The starting design is a nanobody that sits against strands and loops of plastocyanin from Methylobacterium, mainly through CDR2 and CDR3.

Target sequence: MPSRNRRLRPLLLVGTMALAGLCAAADSARATLASTTRVVLQKGRHYVPTDLFLRLGDTITLRNEDSSQTHHAFIEADRFSFDAGDQEPGTETRLVLNEPGDFVIQCGIHPKMKLTIHVQ

Starting nanobody: EVQLLESGGGEVQPGGSLRLSCAASGFTISSAWMSWYRQAPGKQREWVSTILRSGFTFYAESVKGRFTISRDNAKNTLYLQMSSLRAEDTAVYYCATPDTKNSWTTDSDEQDYWGQGTLVTVKP

In silico complex, binder last:
């Protein structure tokens, strides 16, 4: 059963003090919605770094710096899937993290390539 | 009680096509990572292609653009459509799957169940 008590909630939909708090919360939400982009290299058949801590809404840019290797980053998780397709040498692929949790990015061509990402 | 049975192999001219099948029993094919491997005479077994539970597909560089892995969940059957066949594609083809482990790999040593294989011969 939920702690929602619900649900309520909100009730309070009509209080003037709640409205003031809502405006302040909206400003804070706008500030916290700013996201960052982290660059991850695909080099030497490795991800660099191999471990990242991210916030919801952050973006990873995967950059293939292997001059002669195609890569194929992917995630297969219960609530989230991502398939970069073929990543030719010198290309970049972007991934936006909109699900919290721990995910492993692998490579469909080089199975020992793994990057763990922690999204909070 | 997991069983994998390959079929569809045979002789074909260069540039020809074949479709291999792998009938699975003892598990639901859509809940597993399914792979094709091949072994030419005197060579080590090599990875060819994999289809994940999500339907994502991956191919060895030597077959990319020529082979297509797929599955029919209603028939619990894995397929490998081979086209533009070359002499170097001559091999015994096997389907394989790991147990329920969740880390994908191309290493044949990490596969737990194998079929008996079906021979594909591409004439010179």
């Amino acid at each position: 059963m939920p702690s929602r008590n619900r649900r309520l909630r909100p009730l309070l939909l009509v209080g003037t003090m709640a409205l003031a708090g809502l405006c302040a919360a909206a400003d804070s939400a706008r500030a916290t919605l700013a996201s960052t982009t982290r660059v991850v290299l695909q080099k030497g058949r490795h991800y660099v770094p191999t471990d990242l801590f991210l916030r919801l809404g952050d973006t990873i840019t995967l950059r293939n710096e292997d001059s002669s290797q195609t890569h194929h980053a992917f995630i297969e998780a219960d609530r989230f899937s991502f398939d970069a397709g073929d990543q030719e040498p010198g290309t970049e692929t972007r991934l936006v993290l909109n699900e919290p949790g721990d995910f492993v990015i692998q490579c469909g061509i080089h199975p020992k390539m793994k990057l763990t990402i922690h999204v909070q | 009680e997991v069983q994998l049975l390959e079929s569809g192999g045979g002789e074909v001219q260069p540039g020809g096509s074949l479709r291999l099948s792998c009938a699975a029993s003892g598990f639901t094919i859509s809940s597993a990572w399914m792979s094709w491997y091949r072994q030419a005479p005197g060579k080590q077994r090599e990875w060819v292609s994999t289809i994940l539970r999500s339907g994502f597909t991956f191919y060895a560089e030597s077959v990319k653009g020529r082979f297509t892995i797929s599955r029919d969940n209603a028939k619990n059957t894995l397929y490998l459509q081979m086209s533009s066949l070359r002499a170097e594609d001559t091999a015994v083809y096997y389907c394989a799957t790991p147990d329920t482990k969740n880390s994908w790999t191309t290493d044949s040593d990490e596969q737990d169940y194998w079929g008996q294989g079906t021979l594909v011969t591409v004439k010179p």

Residues are numbered sequentially along each chain, not by an antibody scheme. The binder's Leu52, Phe56, Phe58 and Trp104 gather around target Phe74, while its Trp33, Arg53 and Ser54 hydrogen-bond to target Glu76. Binder Lys64 forms a salt bridge with target Asp86. Every structure and change in binding described here is a prediction, and none has been measured.

Does mutating phenylalanine 58 to tyrosine reduce the binder's hold on the target? Yes, the predicted hold is greatly reduced. Phe58, in CDR2, rests against target His72, Phe74 and Gly108, whereas the variant cannot be placed reliably. The added hydroxyl may find neither room nor a partner there. The starting design remains the running best.

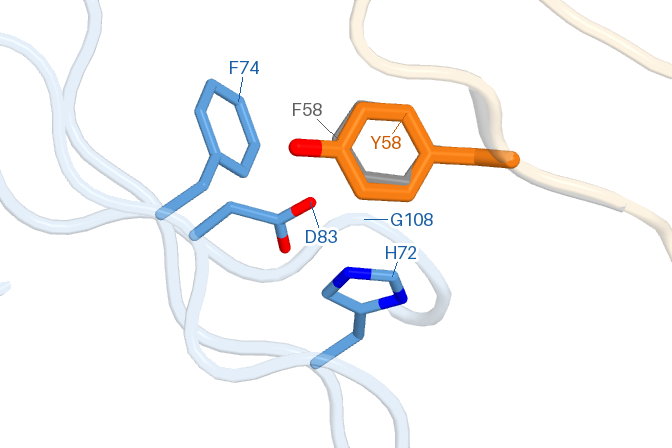
Phenylalanine 58 to tyrosine is overlaid on the earlier pose, with the old side chain gray, the new one orange, and target His72, Phe74, Asp83 and Gly108 blue. The close-ups each come from a single predicted structure, whose polar contacts are dashed; the text follows the consensus of the predictions, so the two can differ.

Weaker or stronger: the binder with threonine 106 changed to asparagine? Stronger, by prediction. Both residues lie against target Pro111 from CDR3, and hydrogen bonds from binder Trp33 to target Glu76 and binder Ser103 to target Lys114 disappear, so the contacts do not explain the gain. Asn106 is carried forward in the new running best.

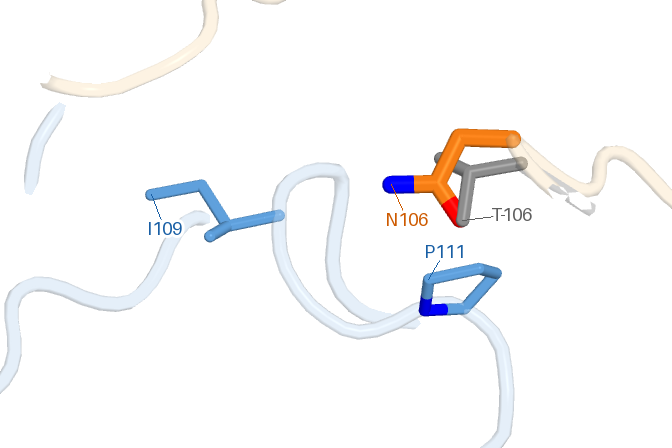
Threonine 106 to asparagine is shown beside target Ile109 and Pro111.

How would phenylalanine 58 to histidine change the binder's engagement with the target? It weakens the modelled engagement. His58 still meets target His72, Phe74 and Gly108, but the binder shifts, losing the packing of its Ser54 against target Glu76 and its Phe56 against target Phe74. A smaller, more polar ring probably seats CDR2 less well. Phe58 stays.

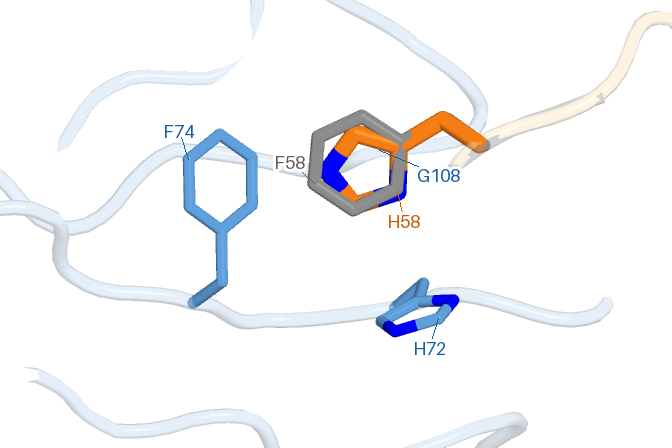
Phenylalanine 58 to histidine is shown with target His72, Phe74 and Gly108, the old binder overlaid on the new pose.

Relative to the running best, is the asparagine 106 to leucine variant a tighter or a looser binder? It is predicted to be looser. Leu106 reaches target Phe74 as well as Pro111, and the pose shifts. Binder Trp33 gains contacts with target Phe74, Glu76 and Gln106, but binder Phe56 and Trp104 both leave Phe74, and Phe56 also leaves target Phe82. The new contacts seem a poor trade for that aromatic packing, and Asn106 is kept.

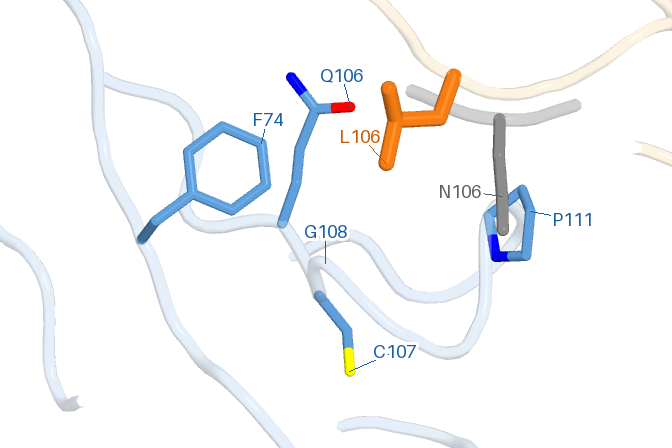
Asparagine 106 to leucine is shown near target Phe74, Gln106 and Pro111, the old binder overlaid on the new pose.

Does serine 103 to proline loosen the binder's hold? No, the computed hold is about the same. Ser103, in CDR3, only grazes target Gln106 and Lys114, and Pro103 only brushes target Lys112, in a different pose. Such marginal contacts suggest there is little to lose here. The mutation is not carried forward.

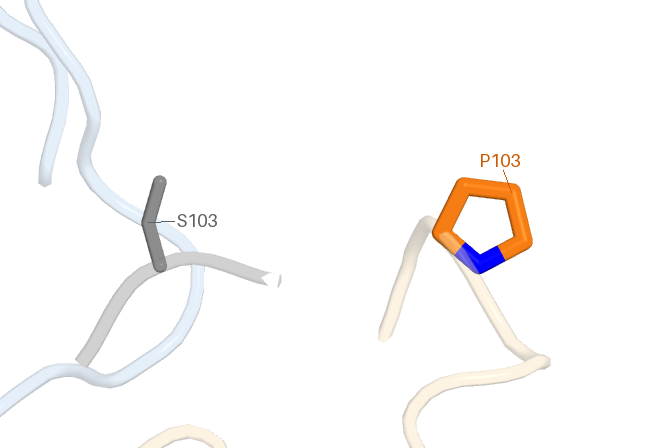
Serine 103 to proline is shown with the old binder overlaid on the new pose and no target residue near enough to draw.

Is binding weaker or stronger with asparagine 102 changed to glycine? Neither, as the prediction is much the same. This CDR3 position makes no lasting contact with the target in either form, which may be why removing its side chain matters little. The running best keeps Asn102.

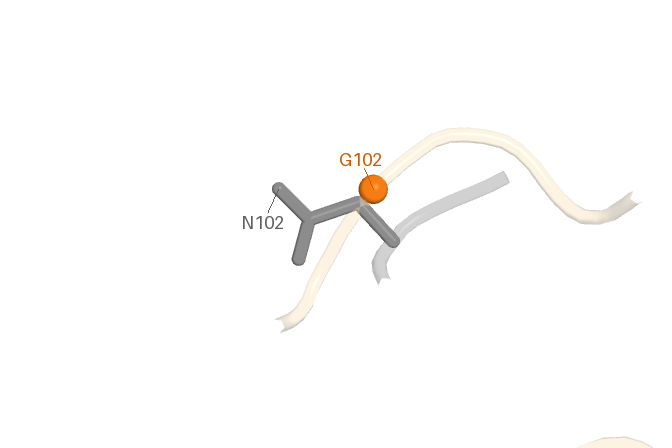
Asparagine 102 to glycine is shown with no target residue near enough to draw.

What would leucine 52 to tyrosine do to the binder's engagement? It sharply weakens the predicted engagement. Leu52, in CDR2, fits against target Phe74 and Glu76, and with tyrosine no dependable pose emerges. A long, rigid ring is probably too much for the space that leucine fills. Leu52 stays.

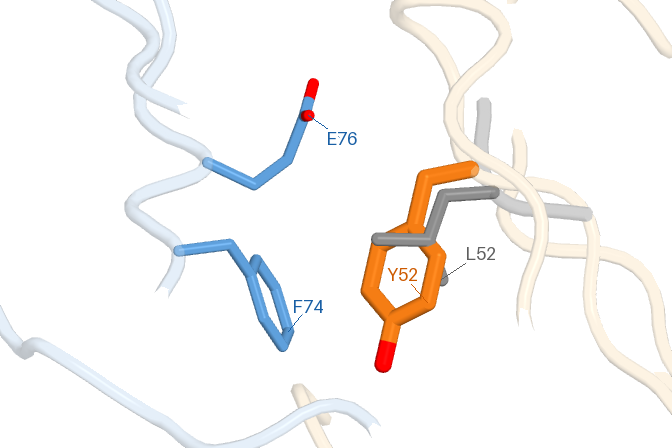
Leucine 52 to tyrosine is shown beside target Phe74 and Glu76.

Compared with the running best, does the phenylalanine 56 to tyrosine variant bind more tightly or more loosely? More loosely, in the model. Phe56, in CDR2, lies across target Phe74, Ser81, Phe82 and Asp83. Tyr56 keeps the latter three and adds hydrogen bonds to Ser81 and the Phe82 backbone, but it loses Phe74, and binder Ser54 stops packing against target Glu76. The new bonds, which must compete with water, apparently do not repay the lost packing. Phe56 is kept.

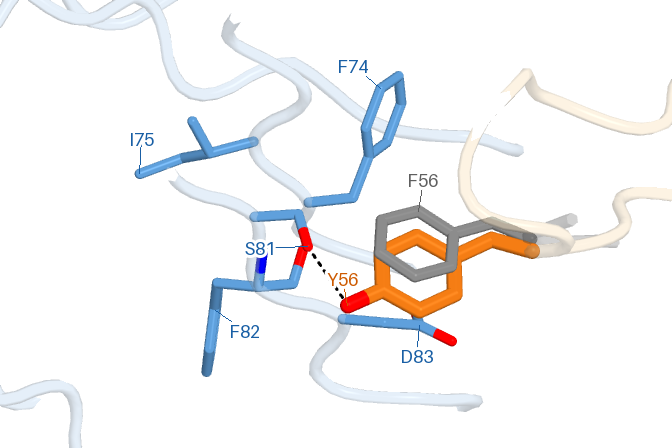
Phenylalanine 56 to tyrosine is shown with target Phe74, Ser81, Phe82 and Asp83.

Does asparagine 106 to valine reduce how well the binder holds on? Yes, the expected hold is reduced. Valine touches target Pro111 just as asparagine does, so the contacts offer no clear reason. Since threonine and leucine also fare worse, the site may prefer asparagine's polar amide, which is retained.

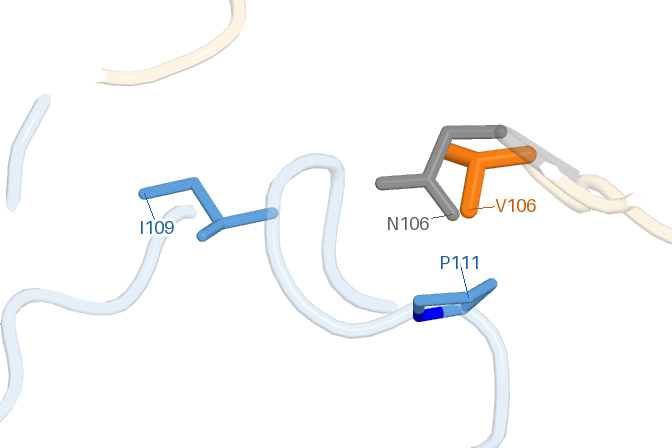
Asparagine 106 to valine is shown beside target Ile109 and Pro111.

Weaker or stronger: the binder with phenylalanine 56 changed to tryptophan? Much weaker, by prediction. Phe56 spans target Phe74 and the strand from Ser81 to Asp83, while the variant has no trustworthy placement. The larger double ring may not fit this surface. Phe56 stays.

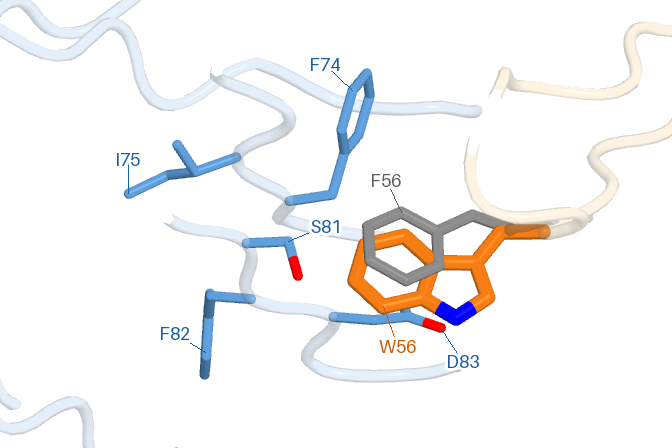
Phenylalanine 56 to tryptophan is shown with target Phe74, Ser81, Phe82 and Asp83.

How would leucine 52 to tryptophan alter engagement with the target? It greatly weakens the computed engagement. Leucine's fit against target Phe74 and Glu76 gives way to an uncertain pose. Together with the tyrosine result, this suggests that the position lacks room for a large aromatic group. The running best is unchanged.

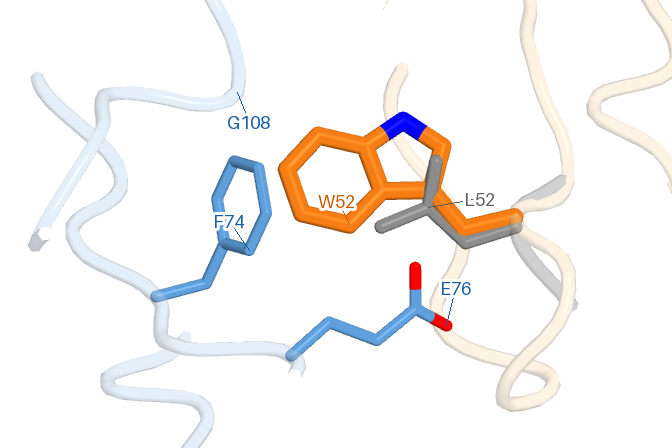
Leucine 52 to tryptophan is overlaid on the earlier pose beside target Phe74 and Glu76.

Is the serine 54 to arginine variant a tighter or a looser binder than the running best? Looser, as modelled. Ser54, in CDR2, hydrogen-bonds to target Glu76 through both backbone and side chain. Arg54 keeps the backbone bond and the packing, and it bonds to the backbone of target Ala77 and Asp78, but the side-chain bond to Glu76 is gone. A well-placed hydroxyl seems worth more here than a positive charge near acidic residues. Ser54 is kept.

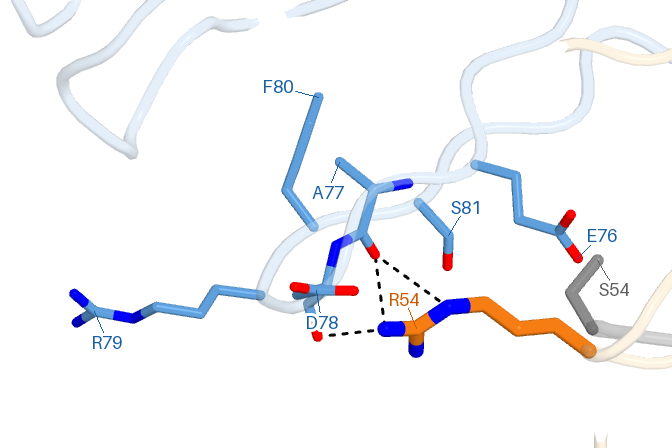
Serine 54 to arginine is shown along target Glu76 to Ser81.

Does serine 54 to tyrosine lessen the binder's hold? Yes, the predicted hold falls steeply. Serine nestles against target Glu76 and hydrogen-bonds to it, whereas the variant settles into no convincing pose. Tyrosine also has a hydroxyl, but carries it at the end of a bulky ring, probably too far out to do the same job. Ser54 stays.

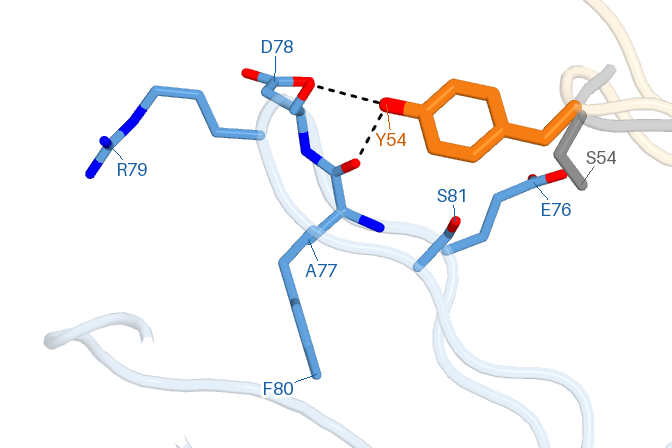
Serine 54 to tyrosine is shown along target Glu76 to Ser81.

Is the binder weaker or stronger with phenylalanine 58 changed to glycine? It is expected to be far weaker. Glycine removes the ring that meets target His72, Phe74 and Gly108, and the binder's position becomes uncertain. Lost packing and a more flexible backbone could both contribute. Phe58 is retained.

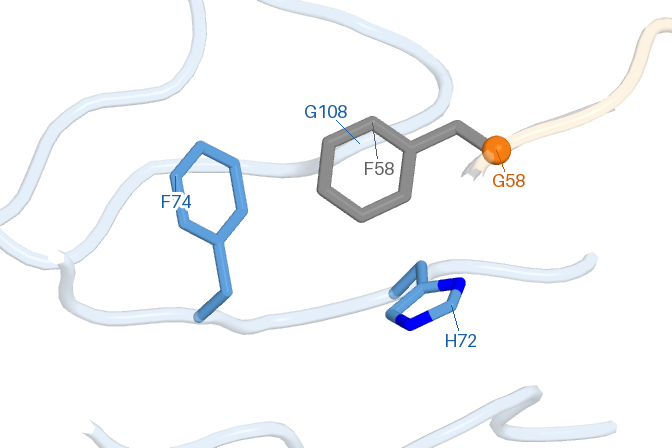
Phenylalanine 58 to glycine is overlaid on the earlier pose beside target His72, Phe74 and Gly108.

How would tryptophan 104 to tyrosine change the binder's engagement? It greatly strengthens the predicted engagement. Tyr104, in CDR3, keeps tryptophan's packing against target Phe74, Gly108 and Pro111 and its backbone hydrogen bond to target Gln106, and adds a hydrogen bond to the Gly108 backbone. Binder Trp47, in the framework, now touches target Ile109, and binder Asn106 bonds to the Ile109 backbone. The smaller ring and its hydroxyl may let the binder settle more closely on this loop. Tyr104 joins Asn106 in the new running best.

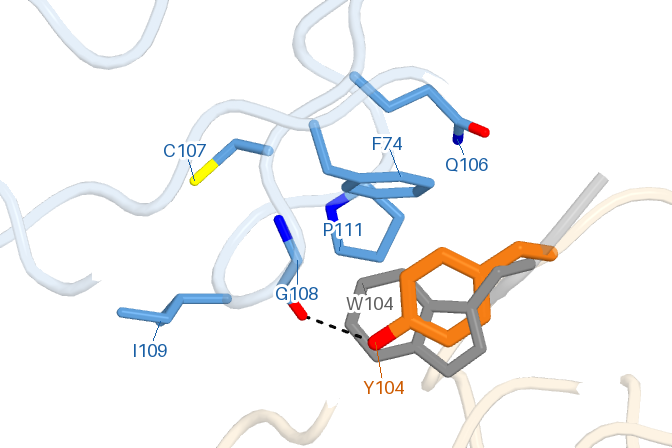
Tryptophan 104 to tyrosine is shown with target Phe74, Gln106, Gly108, Ile109 and Pro111.

Relative to the running best, is the glutamine 111 to methionine variant tighter or looser? Far looser, by prediction. Binder Gln111, in CDR3, has no persistent contact with the target, while Met111 lies against target Pro111 in a different pose. The new hydrophobic contact may come at the cost of a better overall arrangement. Gln111 stays.

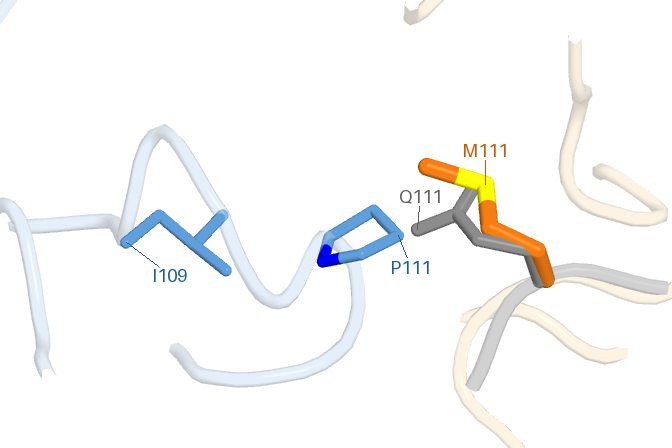
Glutamine 111 to methionine is shown with target Ile109 and Pro111, the old binder overlaid on the new pose.

The best design overall carries threonine 106 to asparagine and tryptophan 104 to tyrosine. It is predicted to bind far better than the starting design, and its interface is modelled with confidence.

Final nanobody: EVQLLESGGGEVQPGGSLRLSCAASGFTISSAWMSWYRQAPGKQREWVSTILRSGFTFYAESVKGRFTISRDNAKNTLYLQMSSLRAEDTAVYYCATPDTKNSYTNDSDEQDYWGQGTLVTVKP

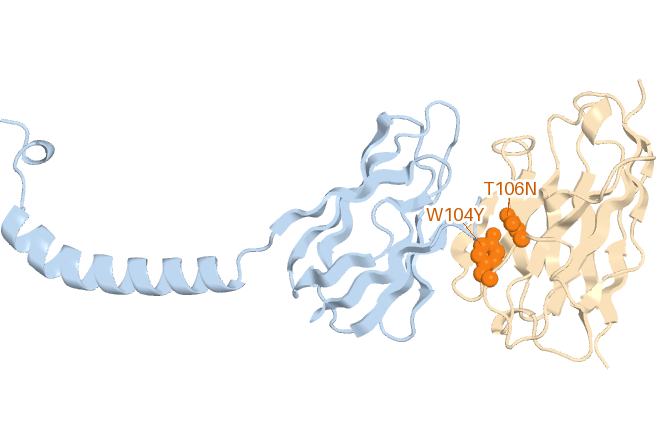
The whole final complex shows the target in pale blue, the binder in pale orange, and the side chains that differ from the start as orange spheres.

For this target, the predictions favor a closely fitted hydrophobic cluster around its Phe74. The binder supplies this with a medium-sized aliphatic leucine at 52, plain phenylalanine rings at 56 and 58, and a tyrosine at 104 that also hydrogen-bonds to the backbone of target Gly108. Around the cluster, they favor small polar residues: binder Ser54 for target Glu76, and binder Asn106 for the backbone of target Ile109. The framework's Trp47 and Lys64 meet target Ile109 and Asp86 respectively, though no variant tests them.

The predictions argue against large aromatics at binder position 52, bulky residues at 54, even close aromatic substitutes at 56 and 58, leucine or valine at 106, and methionine at 111. Positions 102 and 103 tolerate the mutations tried, without gain. Extra contacts alone are a poor guide, since the variants that gain them while drawing a binder ring away from target Phe74 are predicted to bind less well.